How does an antibody grip a surface where greasy side chains sit among charged groups and loop backbone? Nonpolar groups favor burial, while polar groups need new partners for the water they give up. This is the problem posed by a calcium-mediated lectin domain-containing protein from Pseudomonas. All structures and outcomes here are computed, and none is measured in an experiment.

Target sequence: MSEHSGLLLSNGYLAVGIGNSFFVSEDLTVIHTSQLLRIEAPGTGNSAGKFIITVNNPGNGGTAIPVGPGNPSQLTYERYGYPTRHAGSGSITFVWDPTRKTLDATFEAVLVPVAQYPAVKLTDGAIRYFE

Starting antibody Fv: VH: QVQLVQSGAEVKKPGASVKVSCKASGYTFTSRNAHWVRQAPGQGLEWMGYIEFDDGDTKYAQNFQDRVTMTRDTSISTAYMELSRLRSDDTAVYYCARVIRKKGEKKYKLYWGQGTTVTVSS VL: DIVMSQSPSSLSASVGDRVTITCKSSQSFGGTIESLLFLAWYQQKPGKSPKLLIYWNFFLYSGVPDRFSGSGSGTDFTLTISSLQPEDFATYYCQQYYSGGTFGQGTKLEIK

Folding the sequences together gives this model.
Amino acid sequence: MSEHSGLLLSNGYLAVGIGNSFFVSEDLTVIHTSQLLRIEAPGTGNSAGKFIITVNNPGNGGTAIPVGPGNPSQLTYERYGYPTRHAGSGSITFVWDPTRKTLDATFEAVLVPVAQYPAVKLTDGAIRYFE
Amino acid sequence: QVQLVQSGAEVKKPGASVKVSCKASGYTFTSRNAHWVRQAPGQGLEWMGYIEFDDGDTKYAQNFQDRVTMTRDTSISTAYMELSRLRSDDTAVYYCARVIRKKGEKKYKLYWGQGTTVTVSS
Amino acid sequence: DIVMSQSPSSLSASVGDRVTITCKSSQSFGGTIESLLFLAWYQQKPGKSPKLLIYWNFFLYSGVPDRFSGSGSGTDFTLTISSLQPEDFATYYCQQYYSGGTFGQGTKLEIK
Repeated sequence: MSEHSGLLLSNGYLAVGIGNSFFVSEDLTVIHTSQLLRIEAPGTGNSAGKFIITVNNPGNGGTAIPVGPGNPSQLTYERYGYPTRHAGSGSITFVWDPTRKTLDATFEAVLVPVAQYPAVKLTDGAIRYFE
Repeated sequence: QVQLVQSGAEVKKPGASVKVSCKASGYTFTSRNAHWVRQAPGQGLEWMGYIEFDDGDTKYAQNFQDRVTMTRDTSISTAYMELSRLRSDDTAVYYCARVIRKKGEKKYKLYWGQGTTVTVSS
Repeated sequence: DIVMSQSPSSLSASVGDRVTITCKSSQSFGGTIESLLFLAWYQQKPGKSPKLLIYWNFFLYSGVPDRFSGSGSGTDFTLTISSLQPEDFATYYCQQYYSGGTFGQGTKLEIK
């Protein structure tokens, strides 16, 4: 994987496969404290909705963290006019640099079915954030 | 409002070096990468490389790797590109393109300098 | 370095036409989803600096009219202008920024 793109016009991005399509956000909000890592990623362009990913007591990362109920990480997908979707399983691996305030992460998850909406795989999730 | 101003036109002989500057001015801002791109008369855009404004790390296009040096001075918000061992086919307009975010804005924008004409002739 | 090959080299069209310009990279850009994203399109008029039109393959840059759109995946990318306007006659360049920032050779769009 190449190091950095020279043409980043935002503070980072989230990209992920969602079902047979994909989701991209360029408008990340990232909060990192000793108690919480929170990533909010509203979709950009044709990507509807917003992902919210949290990690309790995150430290600086470096190892895979399970996602889902009872795990240190939760993942939700909100879309206006639709039921909120939650990951029932998954994994996130991140690295936080507290000096540069940068975040690199990869993730995958399965959104639990709700009402008539079947389970959805989230594949090849990638997050890069600066300042 | 952010503006990029490049140094003036240069005429050089083969074998010489040229150093082009690119100064950002305006309100308070954060700089990311500065790119250098040249364009020979009647030709397309040719990417030369970039420098990361924070730490000074560079990536150069392979064709320029042994002749180009990019530097920056963060205190005056200026990027520099120096090309050595000039030859006649280095005659071109040299552009800087910089990724800058104004204070109070969420997004970076890409700004282009006005271009610096470098003519290399014997 | 990644080579970007643009086609056609030049194109004649009339106001109101739909135009497509293609760009092909010498290799794909990383993983499955991120590989869609490291492409930009620029417009340049004679004597002027280039203007960014599309970044992340799909996203319109600030102030760019929505008649411009980008598409493609893998190694094949397309810029589309859905209904040409008089101000759209220019030279167009793609750029990959997965590794470095190399440009295609350009496509000159001329009035018919």

Binder residues are marked HC (heavy chain) or LC (light chain) and numbered sequentially along each chain; unmarked residues belong to the target. Each variant is built on and compared with the baseline, the best design so far.

## Variant 1

LC F38 grazes Y13, and LC F58 rests against F22. What does LC F38Y/F58R do?

Prediction: The effect is strongly negative, and the baseline stays. The tyrosine reaches H4 and the arginine still meets F22. Losing an aromatic partner for F22 may be costly, but either replacement could be responsible.

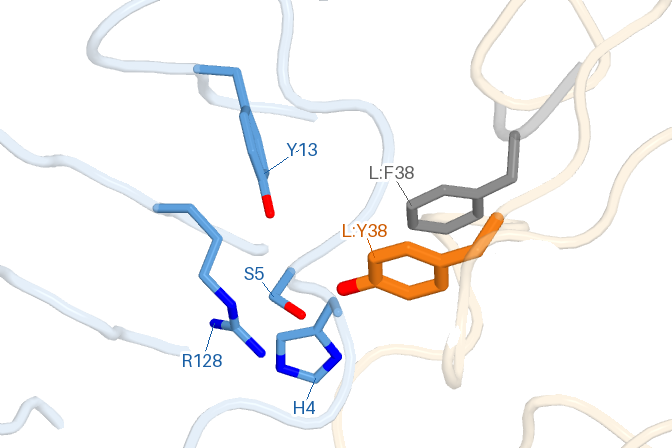
LC F38Y near H4, S5, Y13 and R128, with the old side chain gray, the new one orange and target residues blue. Each close-up shows one of several predicted models, with close polar atoms joined by dashes; some don't hold up in repeat predictions, and the text doesn't count them.

## Variant 2

HC R101 forms a salt bridge with E131, while LC T32 brushes D124. How does HC R101K/LC T32I fare?

Prediction: The pair is harmless but brings no gain, so it is not kept. The lysine has no steady contact, and the isoleucine settles against D124. The salt bridge may be dispensable, or the new packing may offset its loss.

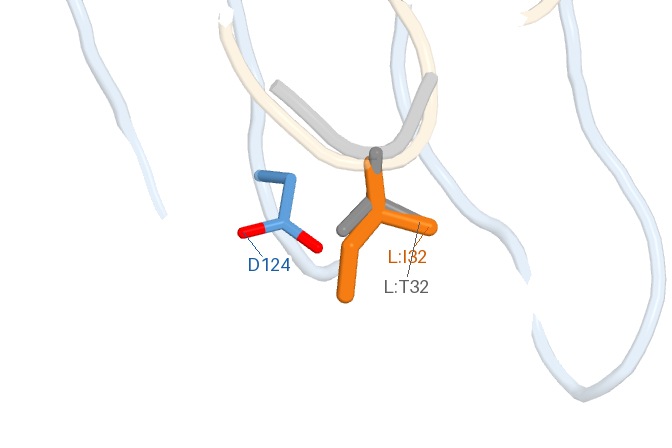
LC T32I beside D124.

## Variant 3

HC D55 pairs with R100, and HC V99 lightly skirts the loop from G6 to L9. What follows from HC D55E/V99I?

Prediction: The effect is neutral, leaving the baseline in place. The glutamate loses R100, while the larger isoleucine leans on L7 and L9. These changes may be minor or may cancel.

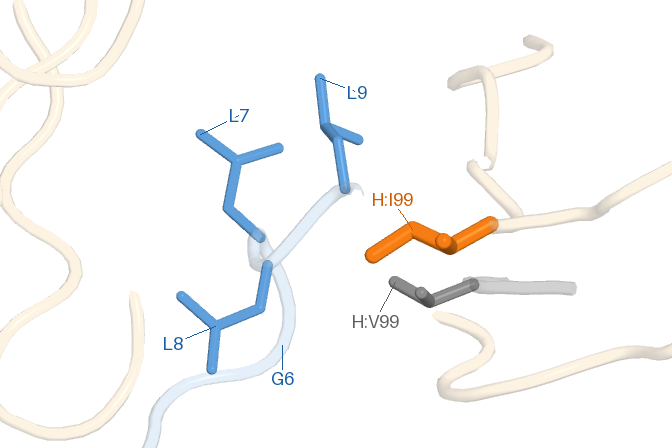
HC V99I alongside G6, L7, L8 and L9.

## Variant 4

HC H35 hydrogen-bonds to the backbone of G6. HC Y108 lies against L9 and S10 and bonds to L9, backbone to backbone. What is the effect of HC H35L/Y108E?

Prediction: Together the replacements are harmless, though not carried forward. Leucine touches G6 without the hydrogen bond; glutamate loses S10 but retains the packing and bond with L9. A main-chain bond needs no particular side chain, which may explain the tolerance here.

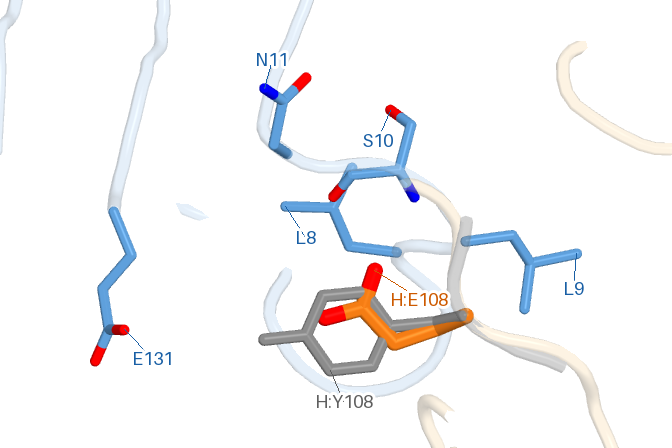
HC Y108E with L8, L9, S10, N11 and E131.

## Variant 5

LC E34 hydrogen-bonds to Y13 and touches A126. Framework residue LC Y55 contacts L9 and hydrogen-bonds to E26. How does LC E34D/Y55H compare?

Prediction: It is harmful and is set aside. Aspartate only grazes Y13 and A126, and histidine keeps L9 but loses E26. Both side chains are shorter and probably cannot reach their hydrogen-bond partners.

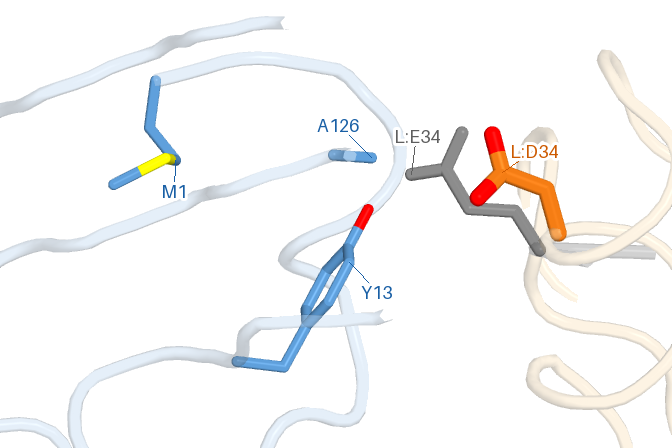
LC E34D near M1, Y13 and A126.

## Variant 6

LC F38 makes only glancing contact with Y13, while LC F59 covers V24, E26 and T44. What happens with LC F38R/F59L?

Prediction: The effect is strongly positive, and this becomes the baseline. Arginine hydrogen-bonds to Y13; leucine keeps V24 and T44 but leaves E26. Elsewhere, HC R32 gains a bond to N11, the LC I33 backbone gains one to D124, and salt bridges rearrange. A polar partner for Y13 and less nonpolar bulk beside acidic E26 could both contribute.

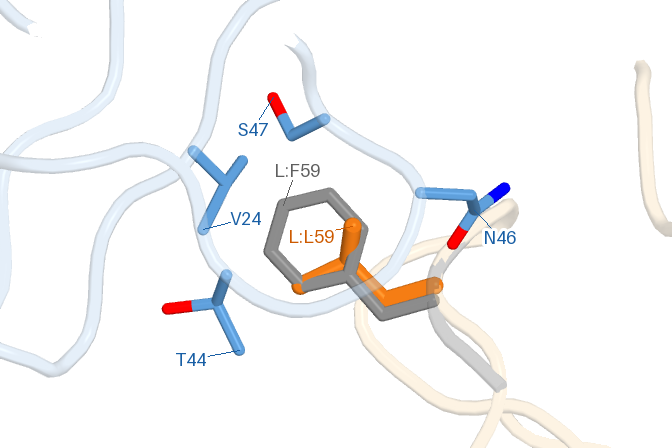
LC F59L among V24, T44, N46 and S47, with the old binder laid onto the new pose.

## Variant 7

HC Y108 now hydrogen-bonds to N11 besides holding L9 and S10. LC I33 nestles against V16, G17, F22 and D124. What does HC Y108L/LC I33H do?

Prediction: The pair is very harmful, so the baseline stands. Leucine retains L9 and S10 but loses N11. Histidine gives up V16, G17 and the backbone bond to D124, perhaps because a polar ring fits this largely nonpolar patch poorly. Either replacement may account for the loss.

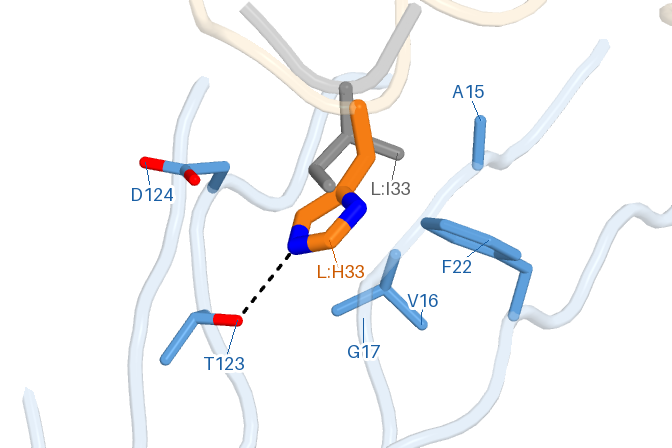
LC I33H with A15, V16, G17, F22, T123 and D124.

## Variant 8

HC E52 scarcely reaches H4, and LC L36 sits against F22. Where does HC E52Y/LC L36E lead?

Prediction: This variant is helpful, and both replacements join the baseline. The tyrosine hydrogen-bonds to the S5 backbone, while HC R32 and HC N33 gain bonds to the backbone of L8 and G6, respectively. The glutamate has no steady contact. Better engagement of the N-terminal loop plausibly outweighs the lost F22 packing.

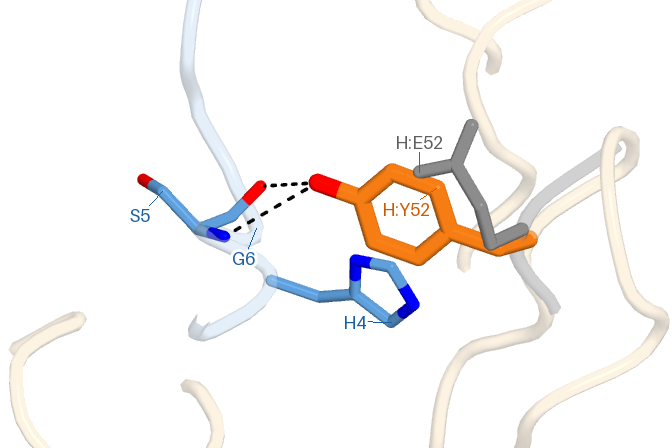
HC E52Y beside H4, S5 and G6.

## Variant 9

LC E34 now has a salt bridge with R128 alongside its Y13 and A126 contacts. LC Y97 presses against L7. How does LC E34Q/Y97S fare?

Prediction: The effect is negative, and neither is kept. Glutamine preserves the Y13 bond but cannot form the salt bridge, and serine hardly reaches L7. LC R38 also loses its bond to Y13. Both charge and bulk may matter.

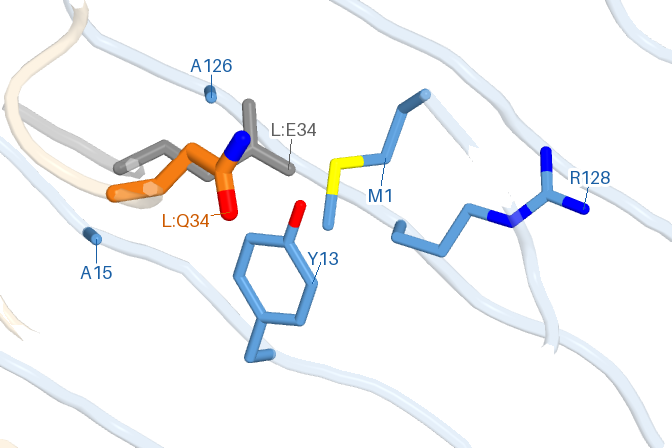
LC E34Q near Y13, A15, A126 and R128.

## Variant 10

HC Y108 lies along L9 and S10, bonded to the L9 backbone, and LC L37 touches F22. What comes of HC Y108D/LC L37I?

Prediction: A large negative effect leaves the baseline unchanged. Isoleucine keeps F22, but aspartate bonds to the backbone of S10 instead of L9. HC R32 and HC Y52 lose their bonds to the loop backbone, suggesting a wider disturbance.

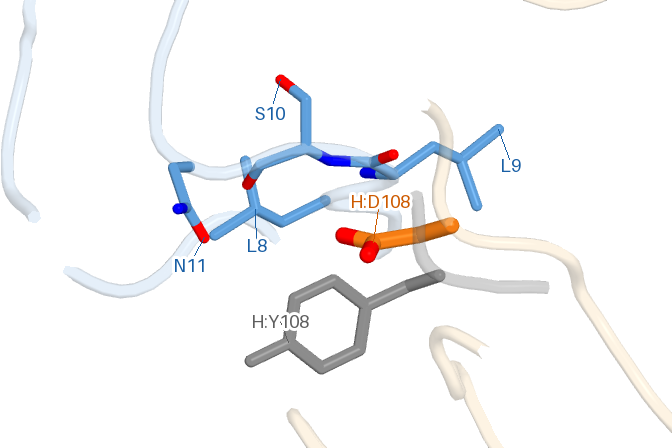
HC Y108D against L8, L9, S10 and N11.

## Variant 11

HC Y108 contacts L9 and S10, and LC Y97 contacts L7. What does HC Y108W/LC Y97I bring?

Prediction: It is very harmful and is dropped. Both new residues keep those contacts, and tryptophan adds a bond to N11. Elsewhere, HC K107 loses its D27 salt bridge and LC F58 its backbone bond to N46. The local contacts do not explain so large an effect.

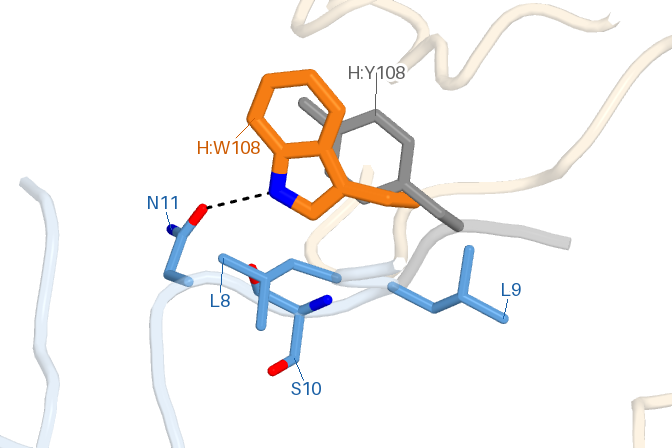
HC Y108W next to L8, L9, S10 and N11.

## Variant 12

HC Y108 holds L9 and S10, whereas LC T32 just skims D124. How does HC Y108K/LC T32I compare?

Prediction: The effect is strongly negative, and the baseline remains. Lysine bonds to N11 but loses the packing and the L9 backbone bond; isoleucine only skims D124. Since LC T32I is tolerated in variant 2, the lysine is the likelier cause, though it is not tested alone.

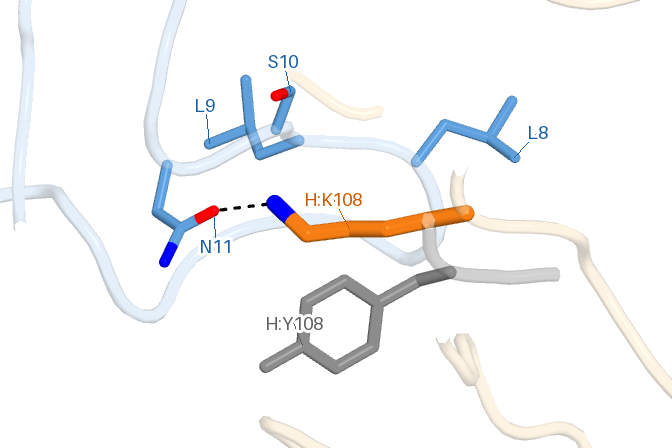
HC Y108K with L8, L9, S10 and N11.

## Variant 13

HC V99 and HC Y108 both rest on L9, the latter also on S10. What happens with HC V99I/Y108D?

Prediction: The combination is harmful and is not retained. Isoleucine adds L7, but HC L110 loses it. Aspartate keeps the L9 backbone bond this time and loses S10, so that bond alone seems insufficient.

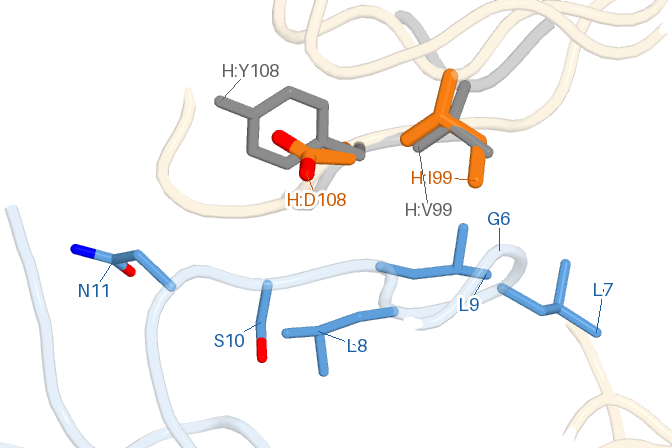
HC V99I/Y108D along the target loop from G6 to N11.

## Variant 14

HC K107 forms a salt bridge with D27, and LC N57 lightly touches F22. What is the effect of HC K107R/LC N57M?

Prediction: The pair is helpful and becomes the baseline. Arginine bridges to both E26 and D27 and hydrogen-bonds to the L9 backbone, while methionine lies against F22. The broad guanidinium group probably suits adjacent acids, and a flexible nonpolar chain suits the ring, but their contributions cannot be separated.

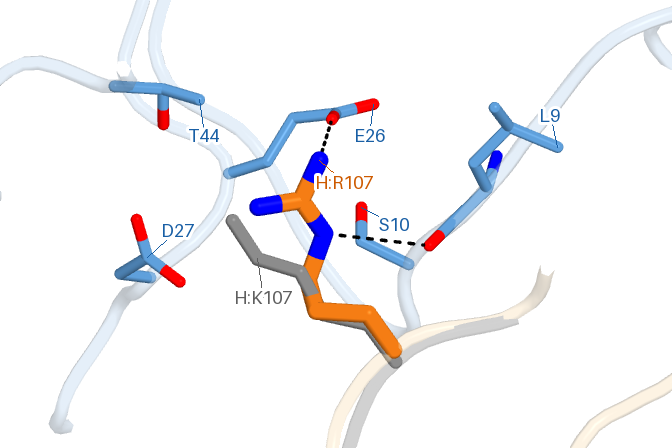
HC K107R among L9, S10, E26, D27 and T44.

## Variant 15

HC S31 has no steady target contact, and LC T32 only brushes D124. What does HC S31D/LC T32S do?

Prediction: The effect is neutral, and the baseline is kept. Aspartate finds no partner and serine still just brushes D124, consistent with both positions lying at the margin of the interface.

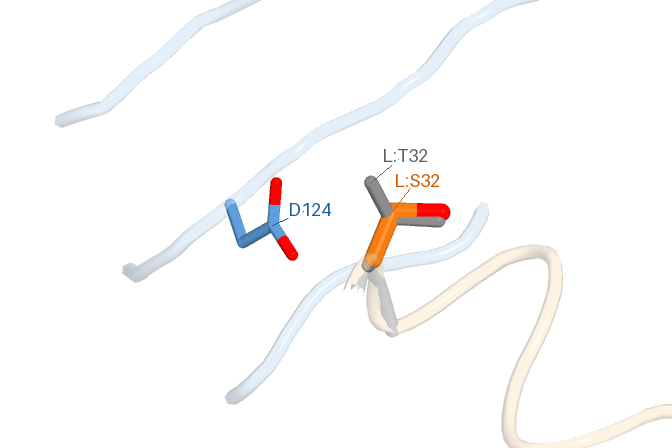
LC T32S beside D124.

## Variant 16

LC R38 hydrogen-bonds to Y13. LC F58 spreads over F22, F23, V24 and S47, and its backbone bonds to N46. How does LC R38Q/F58P fare?

Prediction: It is very harmful, and neither replacement is adopted. Glutamine loses the Y13 bond, and proline keeps only F22. Glutamine may be too short, while proline lacks both an aromatic ring and a backbone NH; either could be costly.

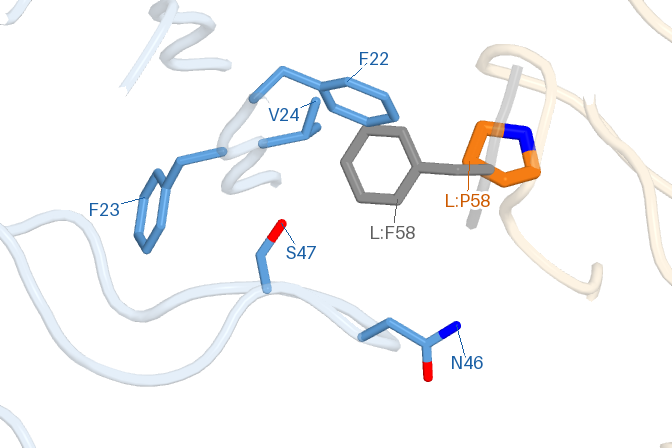
LC F58P with F22, F23, V24, N46 and S47.

## What this target wants

The best design is variant 14, predicted to be far better than the start. It carries HC E52Y/K107R and LC L36E/F38R/N57M/F59L.

Final sequence: VH: QVQLVQSGAEVKKPGASVKVSCKASGYTFTSRNAHWVRQAPGQGLEWMGYIYFDDGDTKYAQNFQDRVTMTRDTSISTAYMELSRLRSDDTAVYYCARVIRKKGEKRYKLYWGQGTTVTVSS VL: DIVMSQSPSSLSASVGDRVTITCKSSQSFGGTIESELRLAWYQQKPGKSPKLLIYWMFLLYSGVPDRFSGSGSGTDFTLTISSLQPEDFATYYCQQYYSGGTFGQGTKLEIK

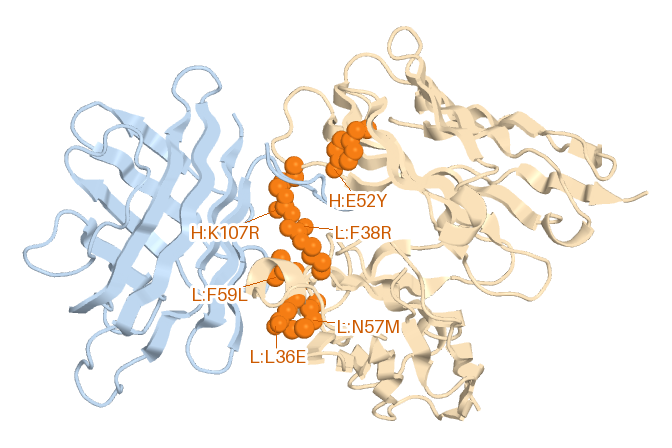
The final complex, with the target pale blue, the binder pale orange and side chains that differ from the start as orange spheres.

Because replacements come in pairs, preferences at single positions remain inferences. Along the target's N-terminal loop, the predictions favor hydrogen bonds to the backbone, supplied by HC R32, HC N33, HC Y52 and HC Y108, with bulky LC Y97 against L7. Tyrosine is the safest choice at HC 108: variants with leucine, aspartate, tryptophan or lysine all fare worse, although one with glutamate is tolerated on the starting design.

On the strands around V16, F22 and V24, the predictions favor nonpolar side chains: aliphatic LC I33 and LC L59, flexible LC M57 and aromatic LC F58. The polar groups nearby appear to want long, complementary partners, with LC R38 reaching Y13, acidic LC E34 reaching Y13 and R128, LC Y55 reaching E26, and HC R107 spanning E26 and D27.

The predictions disfavor shortening or neutralizing these partners, putting histidine at LC 33, or giving up the aromatic rings at LC 58 and LC 97. They are more forgiving at marginal positions such as HC 31 and LC 32, and about losing the salt bridges to R100 and E131.